The target is a YbjN domain-containing protein from Thermus. Its binding site is made mostly of loops, with help from strands and a helix, and mixes acidic side chains with hydrophobic ones.

Target sequence: MRWLLALGLLLLAPVLGQGQEVRTAVTLEEVEALLQAWGFRHERMEGDGKPYLLLYFGDLKATLKLLLCEDTRCRALLLRAVFTGFTPEDRPDHARLNGWNREKLFSRAYLDEDGDPVLEADLDLEGGVTNEAIRAFLENFRDSMREFTGWIGF

Starting minibinder, 69 residues: VVTEEDIEEFIRKMEEAEEDFRKAVREILEKHGGLTEEALKEIEKRYERYVGRQARLLRLLLRKAGLVQ

The binder meets this site with its second helix, from Lys45 to Arg63, facing target residues that include Asp59, Phe86, Asp90, Asp114, Asp116 and Phe154. All structures and outcomes here are computational predictions, judged at the interface, and none is measured. Each design is built on and compared with the best so far, called the parent sequence.

## Design 1: positions 56 and 60

Binder Arg56 lies against target Gly85, Phe86 and Phe154, forms a salt bridge with Asp90 and hydrogen-bonds to the Gly153 backbone. Binder Leu60 also touches Phe154. What happens with lysine in place of Arg56 and isoleucine in place of Leu60?

Result: Predicted affinity decreases sharply, and the binder cannot be placed reliably. Both substitutions preserve chemical class, so side-chain shape or reach probably matters, though either could be responsible.

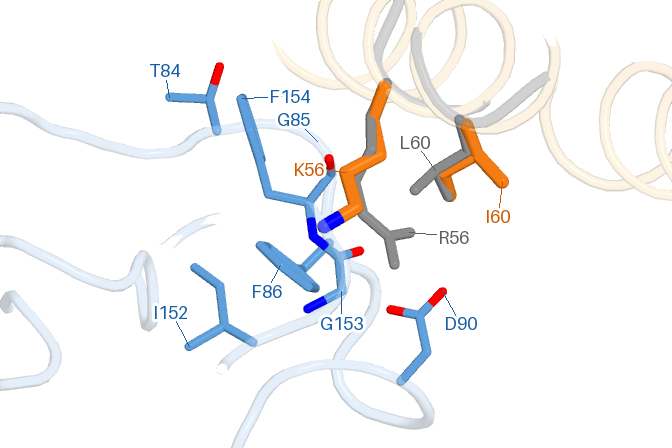
Lysine in place of Arg56 and isoleucine in place of Leu60, overlaid on the parent pose, with old side chains gray, new ones orange and target residues, including Phe86, Asp90 and Phe154, blue. Only one of the repeated predictions is pictured each time, with dashes for its possible hydrogen bonds; a bond that most other predictions lack is treated as absent in the text.

## Design 2: positions 49 and 69

Binder Arg49 pairs with target Asp116 and hydrogen-bonds to the Asp114 backbone, while the binder's terminal Gln69 grazes target Arg146. What follows from isoleucine in place of Arg49 and aspartate in place of Gln69?

Result: The design is predicted to bind more weakly, and its position is uncertain. Losing the salt bridge is a plausible cause, but neither substitution is tested alone.

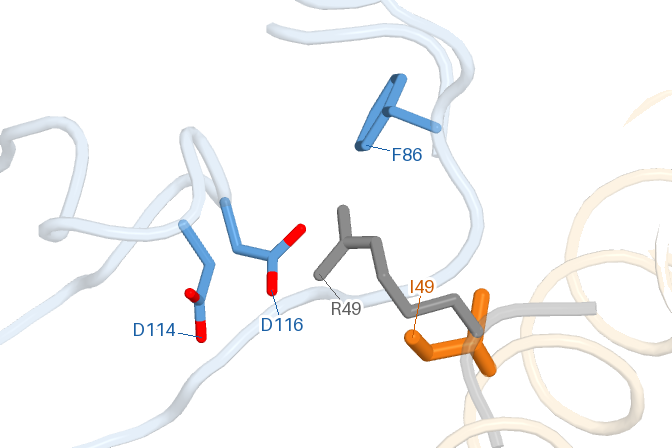
Isoleucine in place of Arg49, with target Phe86, Asp114 and Asp116.

## Design 3: positions 52 and 59

Binder Gly52 brushes target Thr84 and Gly85, and binder Arg59 pairs with target Asp59 while resting against Phe154. How do leucine in place of Gly52 and phenylalanine in place of Arg59 fare?

Result: This is a far poorer predicted binder, with no dependable placement. Leucine may crowd the target loop, phenylalanine cannot form the salt bridge, and either might explain the loss.

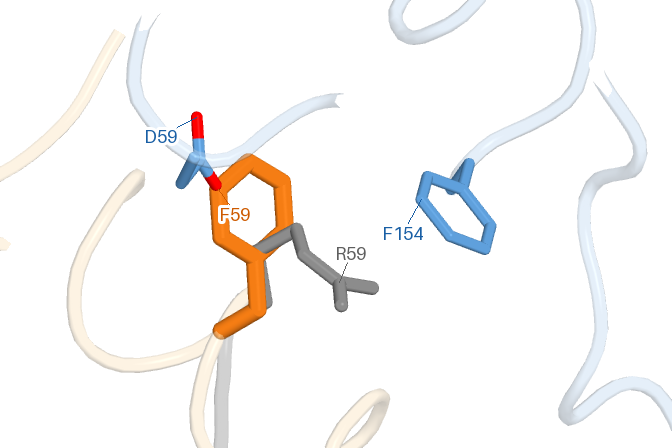
Phenylalanine in place of Arg59, overlaid on the parent pose, with target Asp59 and Phe154.

## Design 4: position 21

Phe21, in the binder's first helix, makes no lasting target contact. What does histidine in place of Phe21 do?

Result: Predicted affinity increases, and His21 joins the parent sequence. It has no lasting contact either, but binder Arg59 and Arg63 gain hydrogen bonds to the backbones of target Phe154 and Thr149, respectively. The effect appears indirect, perhaps through a shift in how the helices sit together.

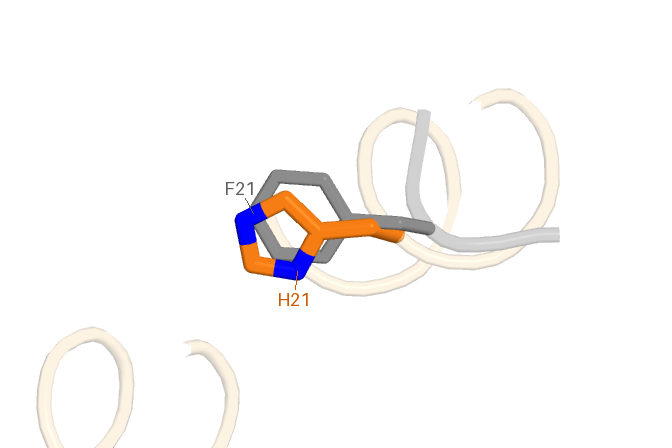
Histidine in place of Phe21, with no target residue close enough to draw.

## Design 5: position 59

Binder Arg59 now pairs with target Asp59, touches Thr149 and Phe154, and hydrogen-bonds to the Phe154 backbone. What about lysine in place of Arg59?

Result: The design is predicted to bind much more weakly, with no trustworthy pose. Positive charge alone seems insufficient, since lysine lacks the broad guanidinium group that lets arginine engage several partners at once.

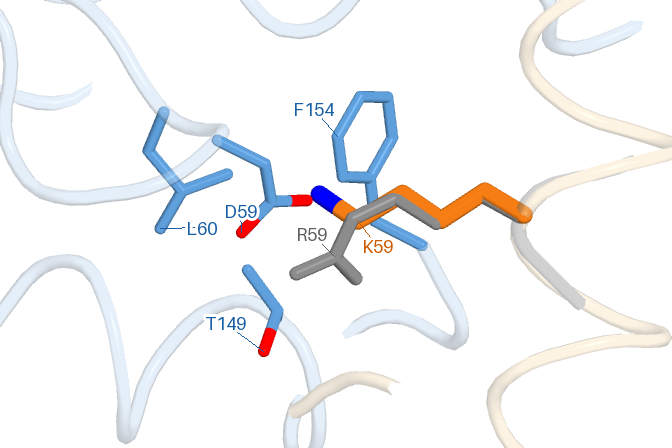
Lysine in place of Arg59, overlaid on the parent pose, with target Asp59, Leu60, Thr149 and Phe154.

## Design 6: position 69

In the parent sequence, Gln69 rests against target Arg146. What would you expect from glutamate in place of Gln69?

Result: Predicted affinity decreases. Although opposite charges might be expected to pair, Glu69 holds no steady contact with the target. A charge on a mobile chain end may favor water over a partner.

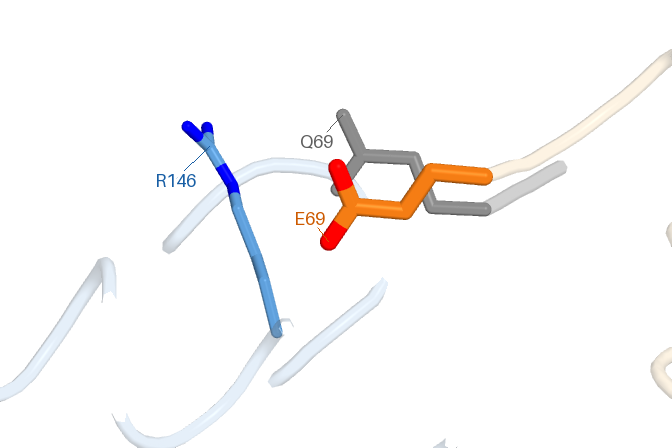
Glutamate in place of Gln69, with target Arg146.

## Design 7: position 59

Binder Arg59 combines its polar bonds with close contact against target Thr149 and Phe154. How does hydrophobic leucine in place of Arg59 compare?

Result: It is predicted to bind far worse, and its placement is unresolved. Together with the lysine and phenylalanine designs, this suggests that the position needs arginine's combination of reach, charge and hydrogen bonding.

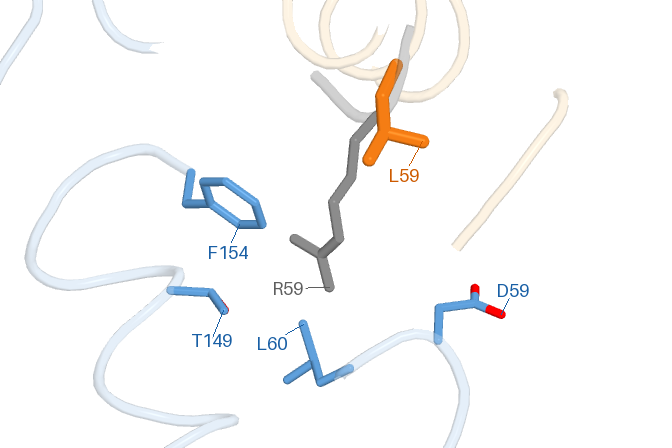
Leucine in place of Arg59, with target Asp59, Leu60, Thr149 and Phe154.

## Design 8: position 53

Binder Arg53 lies along target Gly85 and Thr87. What is the effect of serine in place of Arg53?

Result: The design is a poorer predicted binder, without a reliable pose. Serine is probably too short to cover this stretch of loop.

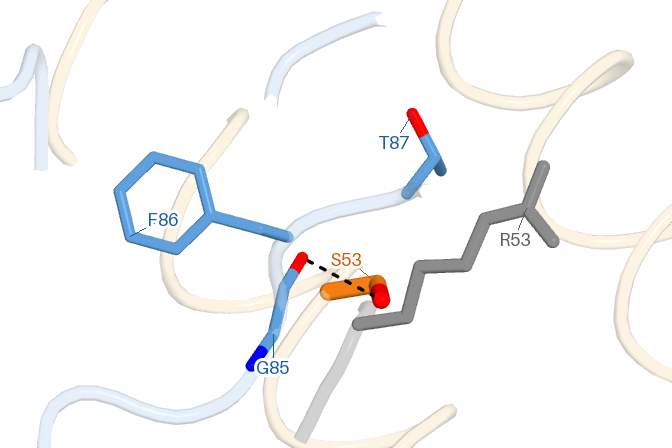
Serine in place of Arg53, with target Gly85, Phe86 and Thr87.

## Design 9: position 56

Binder Arg56 still touches target Gly85, Phe86 and Phe154, with polar bonds to Asp90 and the Gly153 backbone. What happens with methionine in place of Arg56?

Result: Predicted affinity increases greatly, and Met56 is carried forward. It gives up the polar bonds but keeps contact with Gly85, Phe86 and Phe154. Meanwhile, binder Arg53 takes over the Asp90 salt bridge and gains a hydrogen bond to the Gly85 backbone. Flexible, nonpolar methionine probably suits the aromatic patch because it avoids the cost of partly burying a charge, a cost lysine would still pay.

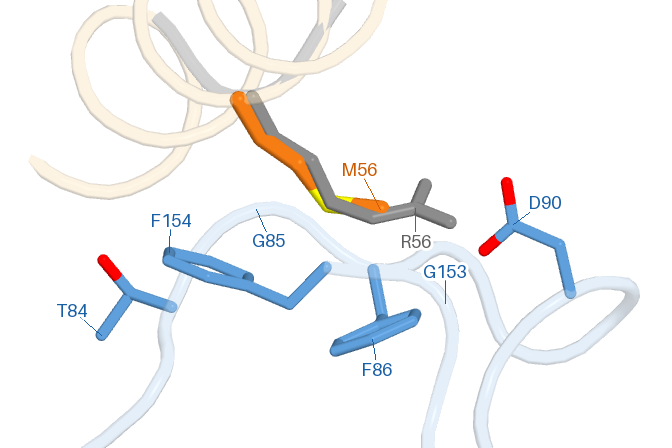
Methionine in place of Arg56, with target residues including Gly85, Phe86, Asp90 and Phe154.

## Design 10: position 1

Val1 begins the binder chain and has no persistent target contact. What comes of glutamine in place of Val1?

Result: Predicted affinity is essentially unchanged, and Val1 stays. Gln1 does not engage the target either, which likely explains the indifference.

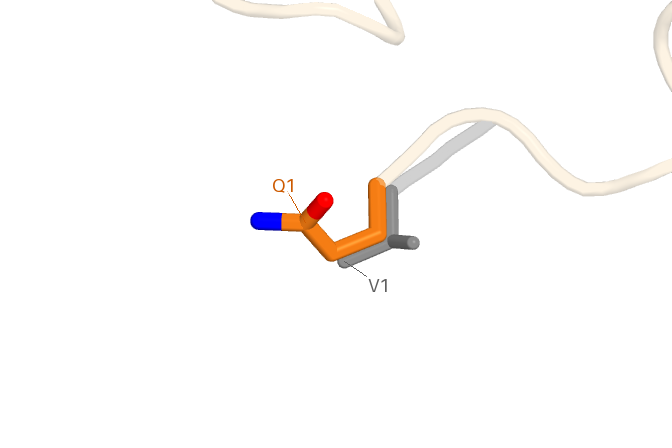
Glutamine in place of Val1, with no target residue near enough to show.

## Design 11: positions 50 and 52

On the binder's second helix, Tyr50 has no regular target contact, and Gly52 skims target Thr84 and Gly85. What about phenylalanine in place of Tyr50 with alanine in place of Gly52?

Result: The design is predicted to bind about as well as the parent sequence, and neither substitution is kept. Ala52 settles against Thr84, while Phe50 makes no regular contact. Both changes may be neutral, or their effects may cancel.

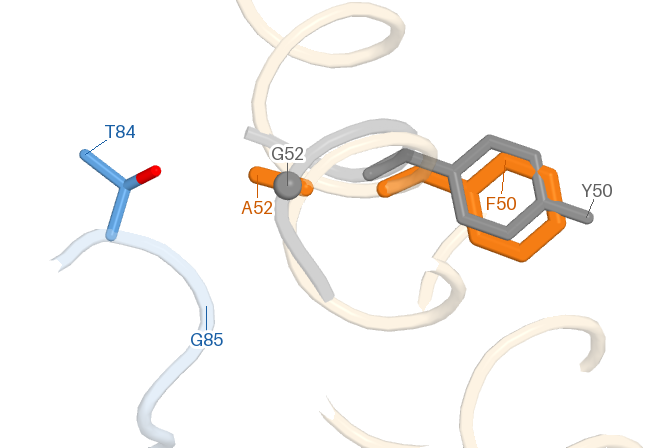
Alanine in place of Gly52 and phenylalanine in place of Tyr50, with target Thr84 and Gly85.

## Design 12: positions 22 and 52

Arg22, in the binder's first helix, has no sustained target contact, and Gly52 still only grazes target Thr84 and Gly85. How does glutamate in place of Arg22 fare alongside alanine in place of Gly52?

Result: The design is predicted to bind more tightly, and both substitutions enter the parent sequence. Ala52 again meets Thr84, while Glu22 stays off the interface. Alanine may fill a small gap and steady the helix, and glutamate may alter the binder's internal charge balance. Neither can take the credit alone, especially as alanine brings no net gain alongside Phe50.

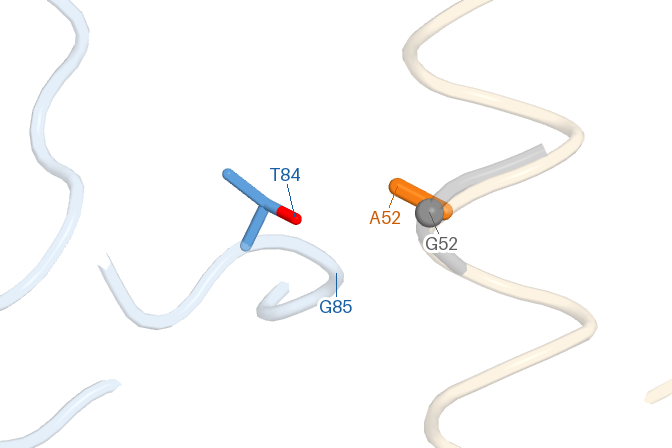
Alanine in place of Gly52, with target Thr84 and Gly85.

## Design 13: position 29

Leu29 sits in the binder's first helix without consistently touching the target. What does isoleucine in place of Leu29 do?

Result: Predicted affinity stays about level, so Leu29 remains. Ile29 also lacks a consistent contact, and the binder presumably accommodates either shape.

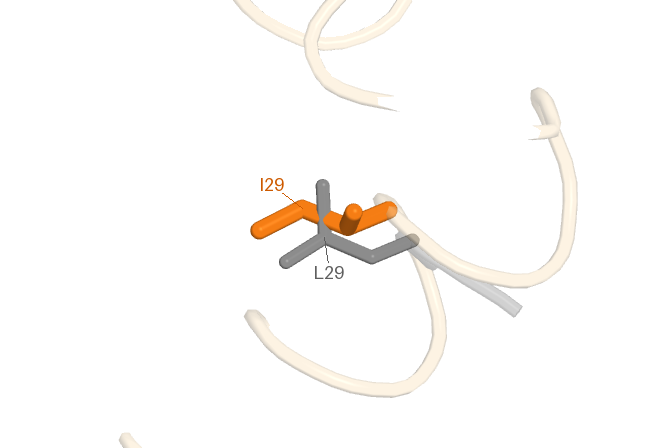
Isoleucine in place of Leu29, with no target residue within drawing range.

## Design 14: positions 48 and 63

Binder Glu48 has no stable target contact. Binder Arg63 lies against target Thr149 and hydrogen-bonds to its side chain and to the backbones of Thr149 and Phe154. What happens with asparagine in place of both Glu48 and Arg63?

Result: Predicted affinity decreases, and neither asparagine holds on to the target. The shorter side chain at 63 probably cannot reach arginine's partners, though position 48 may contribute.

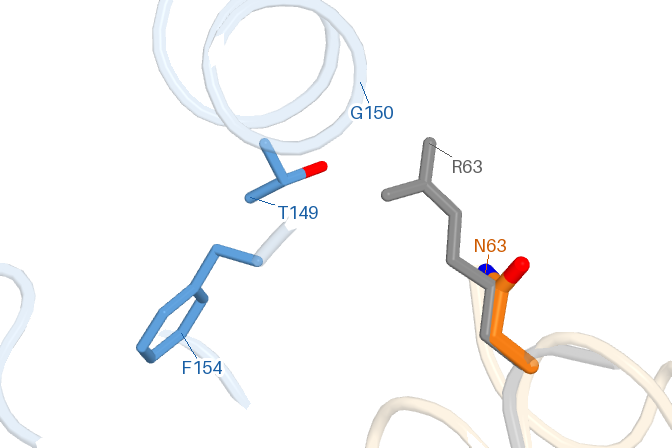
Asparagine in place of Arg63, with target Thr149, Gly150 and Phe154.

## Design 15: position 52

Binder Ala52 sits against target Thr84. What would glutamate in place of Ala52 do?

Result: The design is a much poorer predicted binder, and its pose is uncertain. A larger, charged side chain probably fits badly so near the loop. A size limit would also agree with the leucine design, although that one changes Arg59 too.

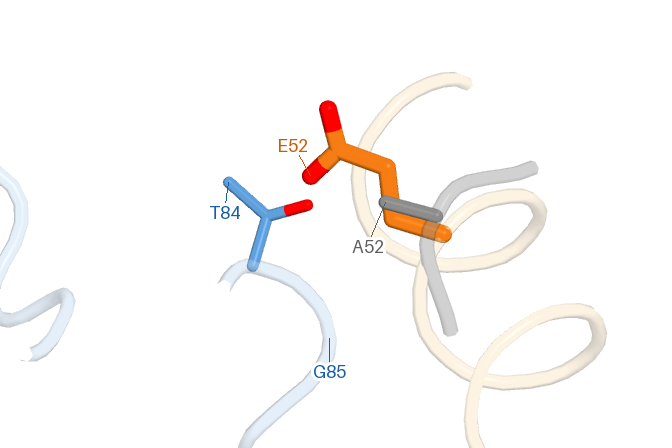
Glutamate in place of Ala52, with target Thr84 and Gly85.

## Design 16: position 53

Binder Arg53 now pairs with target Asp90, touches Thr87 and hydrogen-bonds to the Gly85 backbone. How does tyrosine in place of Arg53 compare?

Result: Predicted affinity decreases steeply, leaving no dependable placement. Tyrosine offers bulk but cannot form the salt bridge. With the serine result, this suggests a need for a long, flexible, positive side chain.

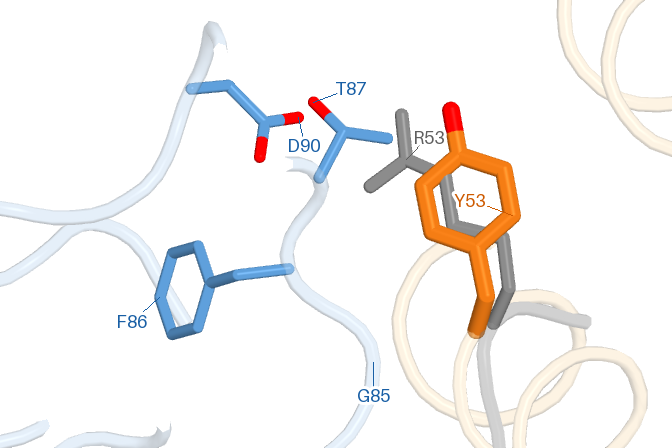
Tyrosine in place of Arg53, overlaid on the parent pose, with target Gly85, Phe86, Thr87 and Asp90.

## What the predictions favor

The best overall is design 12, which carries His21, Glu22, Ala52 and Met56. It is predicted to bind far better than the starting design, with a confidently modelled interface.

Final sequence: VVTEEDIEEFIRKMEEAEEDHEKAVREILEKHGGLTEEALKEIEKRYERYVARQAMLLRLLLRKAGLVQ

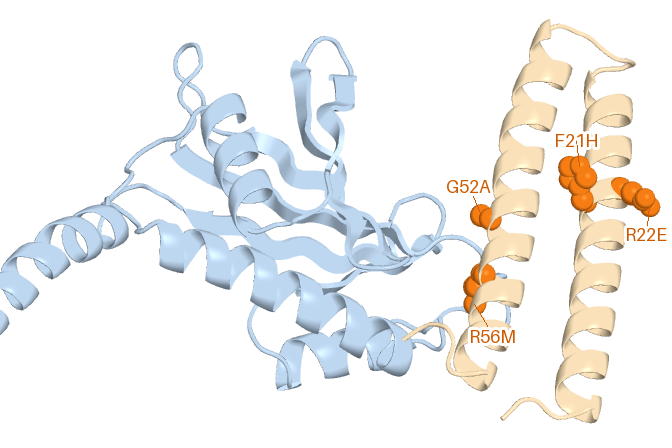
The whole final complex, with the target pale blue, the binder pale orange and side chains that differ from the start as orange spheres.

The predictions favor a helix with a hydrophobic center flanked by positive side chains. At the center, binder Met56 covers target Gly85, Phe86 and Phe154, binder Leu60 adds contact with Phe154, and a small residue at 52 fits against target Thr84. Around them, binder Lys45, Arg49, Arg53 and Arg59 pair with target Asp114, Asp116, Asp90 and Asp59, respectively, although Lys45 is never varied. Binder Arg63 supplies hydrogen bonds to target Thr149 and Phe154.

The case for arginine is clearest at 53 and 59, and rests on paired substitutions at 49 and 63. The predictions disfavor replacing these arginines, even with lysine at 59, and also disfavor a positive charge at 56 and glutamate at 52 or 69. Positions away from the interface often make little difference, but His21 suggests that they can improve the contacts other residues make.